Side-chain replacements in a minibinder against a DMP19 family protein

The target is a DMP19 family protein from Methylomicrobium lacus.

Target sequence: MADLIDTTVDKLIRRGFDPMRSPFAHKVAVMLVTAQGIIDNGGFEYLFGNPFHQETRLEDFIAVYEAVGAAKSAEAFQVALTRWREGLSDFESLDAVLWANSEANYKKLDEYIVNHESEYV

Starting minibinder sequence: MKEEIEKLAKEMQKFLKKINPIKFKKTEEFQKRAKEEFTERSLFRISFGIYAALYLSGKKEEAKALEKFMEEKFGYKPS

The predicted pose of the binder on its target:
Amino acid sequence: MADLIDTTVDKLIRRGFDPMRSPFAHKVAVMLVTAQGIIDNGGFEYLFGNPFHQETRLEDFIAVYEAVGAAKSAEAFQVALTRWREGLSDFESLDAVLWANSEANYKKLDEYIVNHESEYV
Amino acid sequence: MKEEIEKLAKEMQKFLKKINPIKFKKTEEFQKRAKEEFTERSLFRISFGIYAALYLSGKKEEAKALEKFMEEKFGYKPS
Repeated sequence: MADLIDTTVDKLIRRGFDPMRSPFAHKVAVMLVTAQGIIDNGGFEYLFGNPFHQETRLEDFIAVYEAVGAAKSAEAFQVALTRWREGLSDFESLDAVLWANSEANYKKLDEYIVNHESEYV
Repeated sequence: MKEEIEKLAKEMQKFLKKINPIKFKKTEEFQKRAKEEFTERSLFRISFGIYAALYLSGKKEEAKALEKFMEEKFGYKPS
């Protein structure tokens, strides 16, 4: 079932991807796949309520969605992050944005990887 | 085909709850989306994202268990 996205992300992880130190293009691939999978499964509450992000800058998640051109998803993520930092946990309408745009976000990531091929050698 | 996807989505969530006991709340909505919109590729990508998450958070045994699940259910082969 492997494709360009999965092959690329697996390679980066095996090479020792570091969310604090790796090149931005590597963050785009690894962090978008990570966040989208978590959110598609359990929403923003699953993401923020678990240690998945302890070694990451949460703003980097927003930046990677912006980088692939997923503007609606990046905006929803920003609102969710703000709510979480204020101690709020009502994410239903924001989860819906990420769910509705899930396939489009993966397609945009595929296009980003193709267009930045030299970054993933 | 749809019945197969719905069954796989249930198996996946049951498995994920077992290997990651930290809160996982959206089961009803996930199953609704599995009935209405998910494909086998959708389910693979969702599980792969959680695999990446487990790896990045240092949960090696959980990541290995999910990798085996993805191999068995989706034919995933690591590069």

All structures and binding changes described here are computational predictions, and none has been confirmed by measurement.

The first mutant carries Pro78→Arg, and its predicted binding is about the same as the starting design's. The binder's loop proline only grazes target Asp10 and Arg14. Arginine rests against Arg14, but this brings like charges together. Binder Glu67 loses its salt bridge to Arg14, and the backbone of binder Ser79 moves its hydrogen bond from Asp10 to Arg14. These gains and losses may cancel, and the starting design stays.

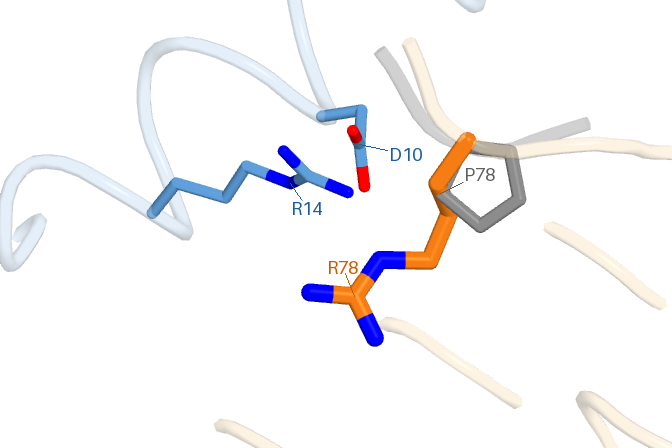
Pro78→Arg, with the old side chain in gray, the new one in orange, and target Asp10 and Arg14 in blue. Each close-up shows one of several predicted models, with close polar atoms joined by dashes; the text follows the consensus of the predictions, so the two can differ.

Bearing Arg33→Leu, the binder is predicted to bind less strongly. Arg33, in the binder's second helix, forms a salt bridge with target Asp40, hydrogen-bonds to that residue's backbone and lies against target Trp99. Leucine keeps the tryptophan contact but has no charge or side-chain hydrogen-bond donor, so the lost hold on Asp40 is the likely cost. Arginine is retained.

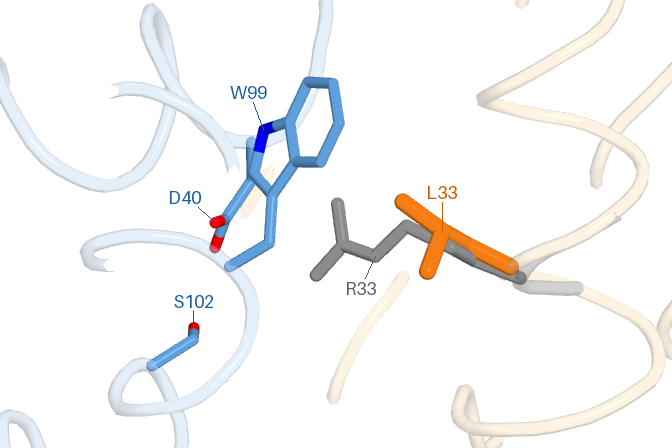
Arg33→Leu, with target Asp40, Trp99 and Ser102.

The Phe48→Trp mutant is assessed next, and its modelled binding is weaker than that of the best design so far. From the binder's third helix, Phe48 fits against target Asp6, Val9, Asp10 and Val33. Tryptophan touches the aspartates but neither valine, and binder Tyr76 loses its hydrogen bond to Asp10. The larger ring probably cannot settle into the hydrophobic part of this site, and it is not kept.

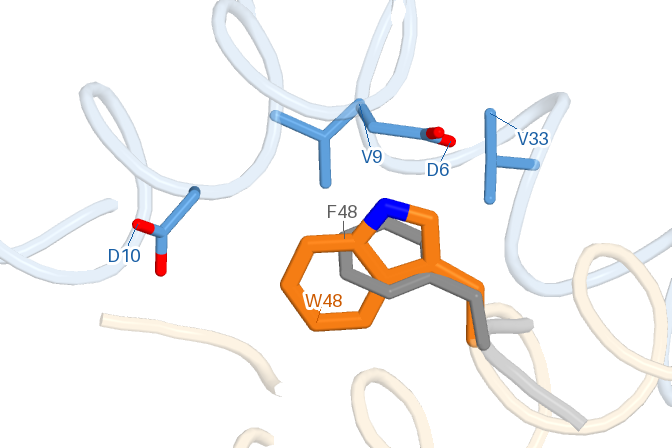
Phe48→Trp, with target Asp6, Val9, Asp10 and Val33.

In silico, Glu40→Ile should leave affinity about where it is. Both side chains, on the binder's third helix, lean on target Met1. Making that contact more hydrophobic brings no evident benefit, so glutamate stays.

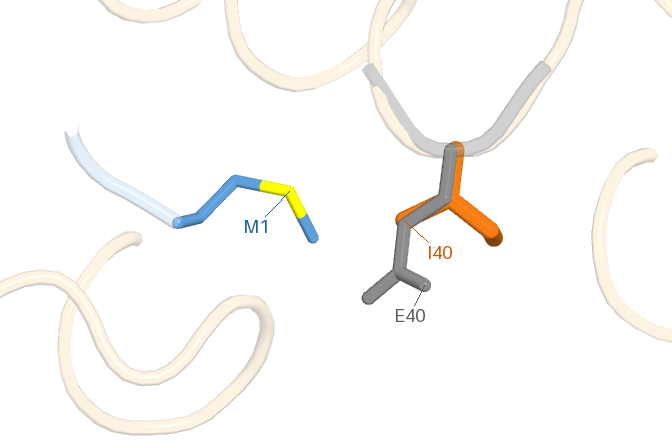
Glu40→Ile, with target Met1.

Should the binder carry Asn20→Asp, its affinity is expected to hold steady. This loop asparagine hydrogen-bonds to target Tyr46, which aspartate hardly reaches. Elsewhere, binder Lys23 meets Tyr46, binder Ala53 meets target Thr34, and binder Ile46 trades target Asn41 for Gly37. The hydrogen bond may be dispensable, or the new packing may make up for it. The replacement is not carried forward.

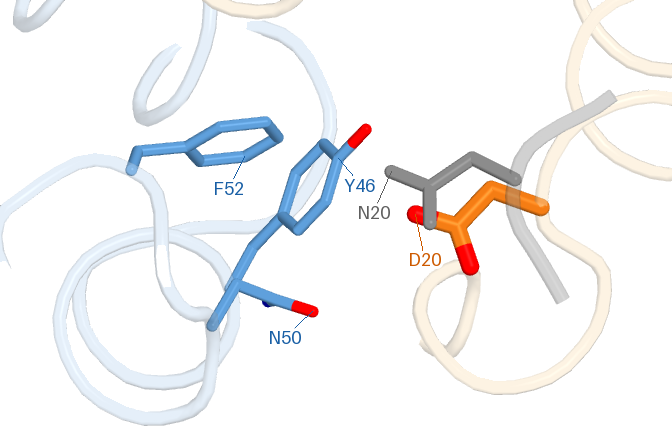
Asn20→Asp, with target Tyr46, Asn50 and Phe52.

Predicted binding after Arg45→Trp is essentially unchanged. Arg45, in the binder's third helix, pairs with target Asp3 and touches target Tyr106. Tryptophan gives up the salt bridge, keeps Tyr106 and spreads onto target Ile5 and Asp6. Among other shifts, target Asp10 gains a hydrogen bond from binder Tyr51 and loses contact with binder Phe48. Broader packing seems to substitute for the charge pair without surpassing it, and arginine remains.

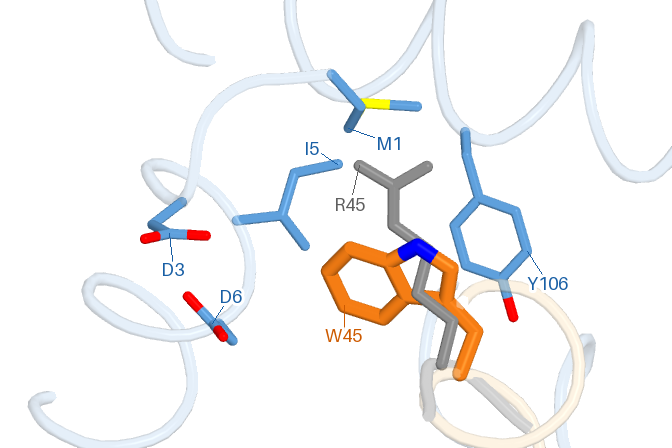
Arg45→Trp, with target Asp3, Ile5, Asp6 and Tyr106.

With Tyr55→Ile, the binder is predicted to bind more strongly. This third-helix position lies against target Ile13 before and after, so the contacts do not explain the gain. A compact aliphatic side chain may simply fit that isoleucine better than a bulky phenol does. This mutant becomes the best design so far, and Ile55 is carried forward.

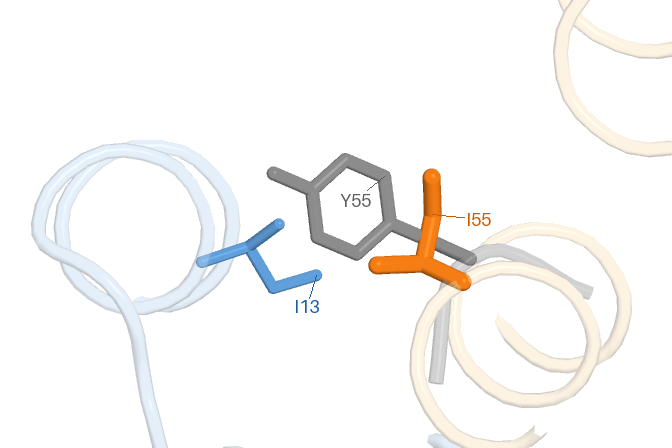
Tyr55→Ile, with target Ile13.

On that background, the Phe30→Tyr mutant is computed to bind about as strongly as the best design so far. Phe30, in the binder's second helix, touches target Asp40 and Asn41, whereas tyrosine touches only Asn41. Binder Arg33 adds packing against Asp40, binder Phe24 takes over target Gly42 from binder Lys26, and binder Lys25 loses its salt bridge with target Glu45. The added hydroxyl appears to redistribute contacts without profit, so phenylalanine stays.

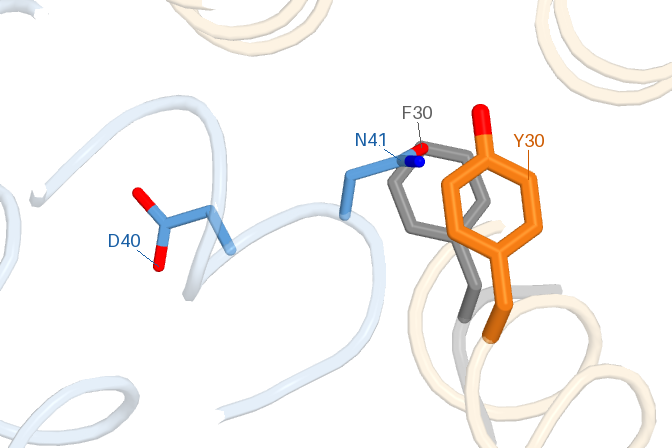
Phe30→Tyr, with target Asp40 and Asn41.

By calculation, Lys26→Asn should not appreciably alter affinity. The binder's loop lysine rests on target Gly42 and forms a salt bridge with target Asp95. The shorter, neutral asparagine only brushes these residues and target Trp99, while binder Phe24 picks up the Gly42 contact. This suggests that the salt bridge adds little overall. Lysine is left in place.

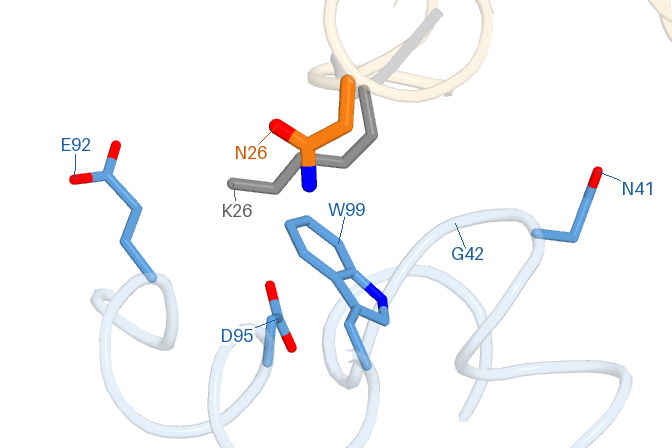
Lys26→Asn, with target Gly42, Asp95 and Trp99.

If the binder carries Phe44→Trp, its predicted affinity stays level. Phe44, in the third helix, covers target Met1 and Asp6. Tryptophan leaves Met1 but adds a hydrogen bond to Asp6, as its ring NH allows. Binder Glu40 and Arg41 also leave Met1, while binder Tyr76 exchanges its hydrogen bond to target Asp10 for contact with target Met1 and Ala2. The target's N-terminal end seems to accept either arrangement, and the replacement is not adopted.

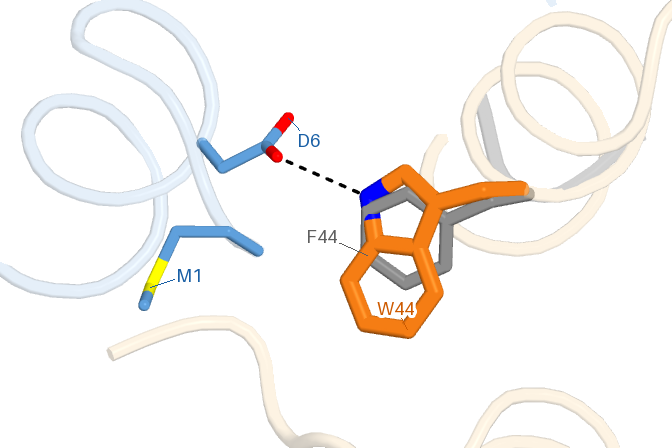
Phe44→Trp, with target Met1 and Asp6.

Computed binding after Glu40→Lys is much the same as before. Lysine touches target Met1, just as glutamate and isoleucine do. With acidic, hydrophobic and basic side chains faring alike, charge probably matters little at this binder position. Glutamate again stays.

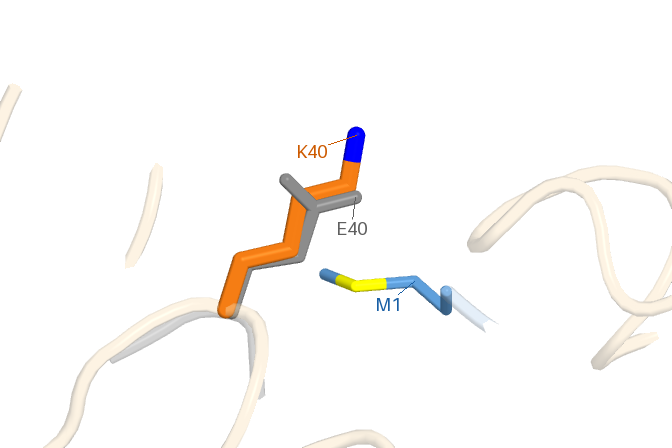
Glu40→Lys, with target Met1.

Bearing Ile46→Leu, the binder is modelled as binding less strongly. Both isomers sit on the third helix against target Asp40 and Asn41, and leucine even adds a backbone hydrogen bond to Asn41. However, binder Gln13, in the first helix, loses its own hydrogen bond to Asn41. The different branching may disturb the fit around that asparagine, and isoleucine is retained.

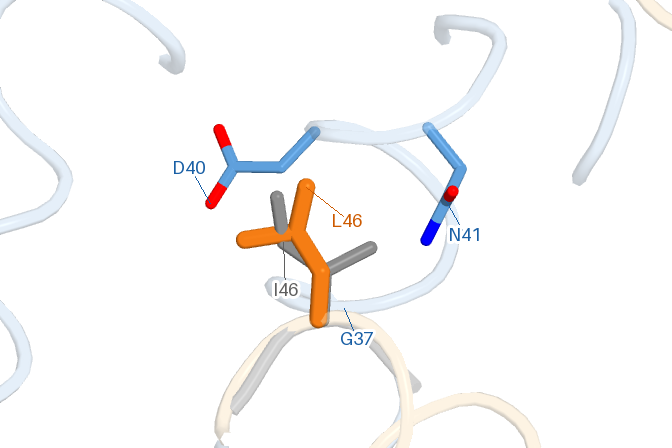
Ile46→Leu, with target Gly37, Asp40 and Asn41.

For the Lys26→Arg mutant, predicted binding roughly matches that of the best design so far. Arginine preserves the contact with target Gly42 and the salt bridge with target Asp95, and also reaches target Trp99. Since neither this added contact nor the losses with asparagine shift the outcome, this loop position appears permissive. Lysine remains.

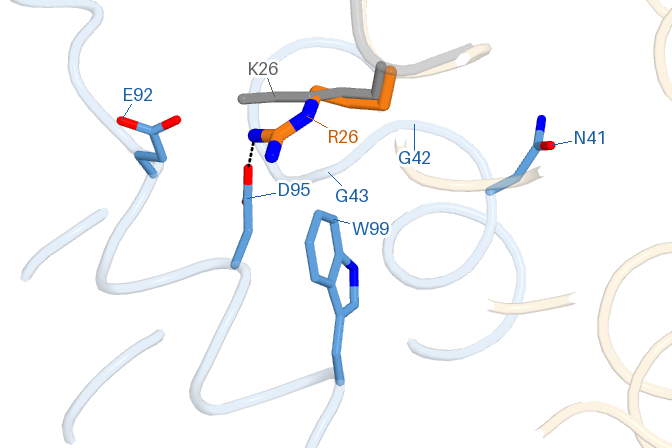
Lys26→Arg, with target Gly42, Asp95 and Trp99.

In silico, Arg33→Met should lower affinity sharply. Methionine makes no lasting contact with the target, forfeiting the salt bridge and backbone hydrogen bond at target Asp40 along with the packing against target Trp99. Leucine, tried on the starting design, keeps Trp99, which may explain its smaller penalty. Both results point to a need for arginine's charged, hydrogen-bonding tip, and Arg33 stays.

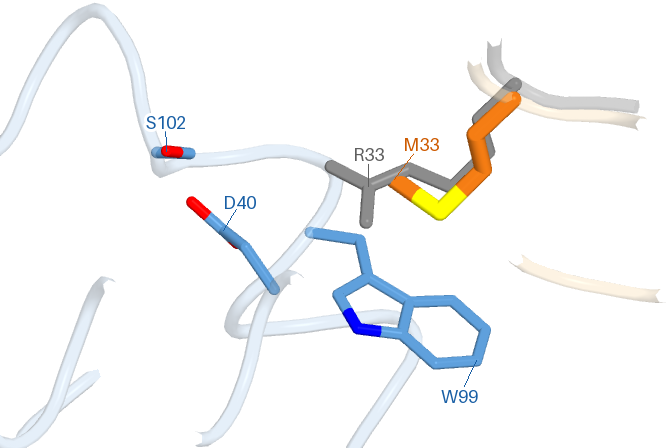
Arg33→Met, with target Asp40, Trp99 and Ser102.

Should the binder carry Ala53→Gly, its affinity is predicted to rise. Ala53, in the third helix, meets target Ile38 and Phe52, while glycine only skims target Thr34 and Phe52. Its binder neighbours Ile50 and Leu54, though, now pack against Phe52. Farther off, packing against target Asp40 passes from binder Phe30 to Arg33. Glycine usually costs helix stability, but removing the methyl group here may let larger side chains close around the target's ring. Gly53 joins Ile55 in the best design so far.

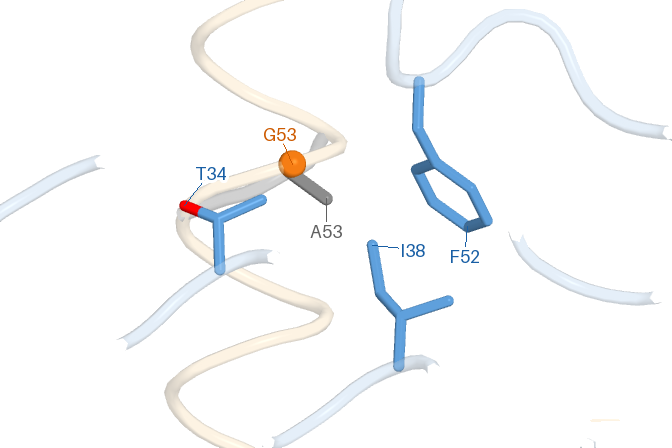
Ala53→Gly, with target Thr34, Ile38 and Phe52.

Binding after Lys59→Arg is predicted to be about unchanged. The binder's loop lysine scarcely reaches target Pro51, whereas arginine lies against it. The added contact is apparently too minor to matter, and the replacement is not kept.

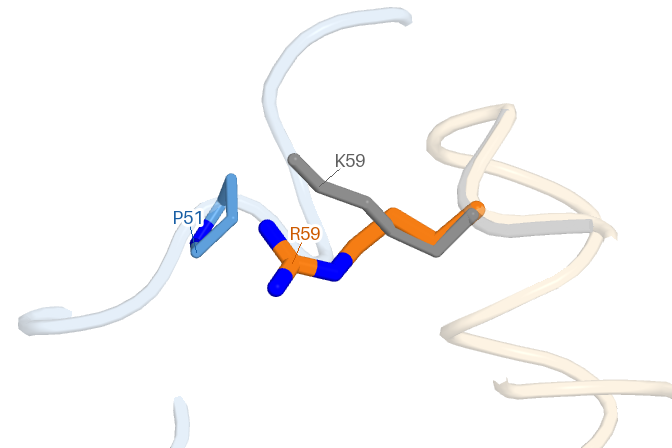
Lys59→Arg, with target Pro51.

The best design overall carries Tyr55→Ile and Ala53→Gly. It is predicted to bind more strongly than the starting design, and its interface is modelled with confidence.

Final sequence: MKEEIEKLAKEMQKFLKKINPIKFKKTEEFQKRAKEEFTERSLFRISFGIYAGLILSGKKEEAKALEKFMEEKFGYKPS

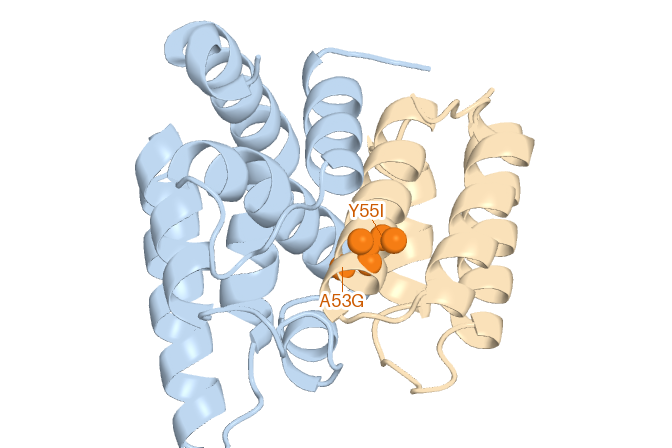
The final complex, with the target in pale blue, the binder in pale orange, and the Tyr55→Ile and Ala53→Gly replacements as orange spheres.

Against this target, the predictions favor arginine at binder position 33, engaging target Asp40 and Trp99, together with closely fitted hydrophobic side chains along the third helix. That means phenylalanine at 48 against target Val9 and Val33, isoleucine at 46 beside target Asp40 and Asn41, and isoleucine rather than tyrosine at 55 against target Ile13. They also favor glycine at 53, probably because it lets binder Ile50 and Leu54 reach target Phe52. The hydrogen bond from binder Gln13 to target Asn41 may be worth preserving, though no mutant tests it alone.

Binder positions 20, 26, 30, 40, 44, 45, 59 and 78 tolerate the replacements tried but show no predicted gain, even where contacts are added. What the predictions advise against is exchanging Arg33 for an uncharged hydrophobic residue, enlarging Phe48 to tryptophan, or treating leucine as interchangeable with Ile46.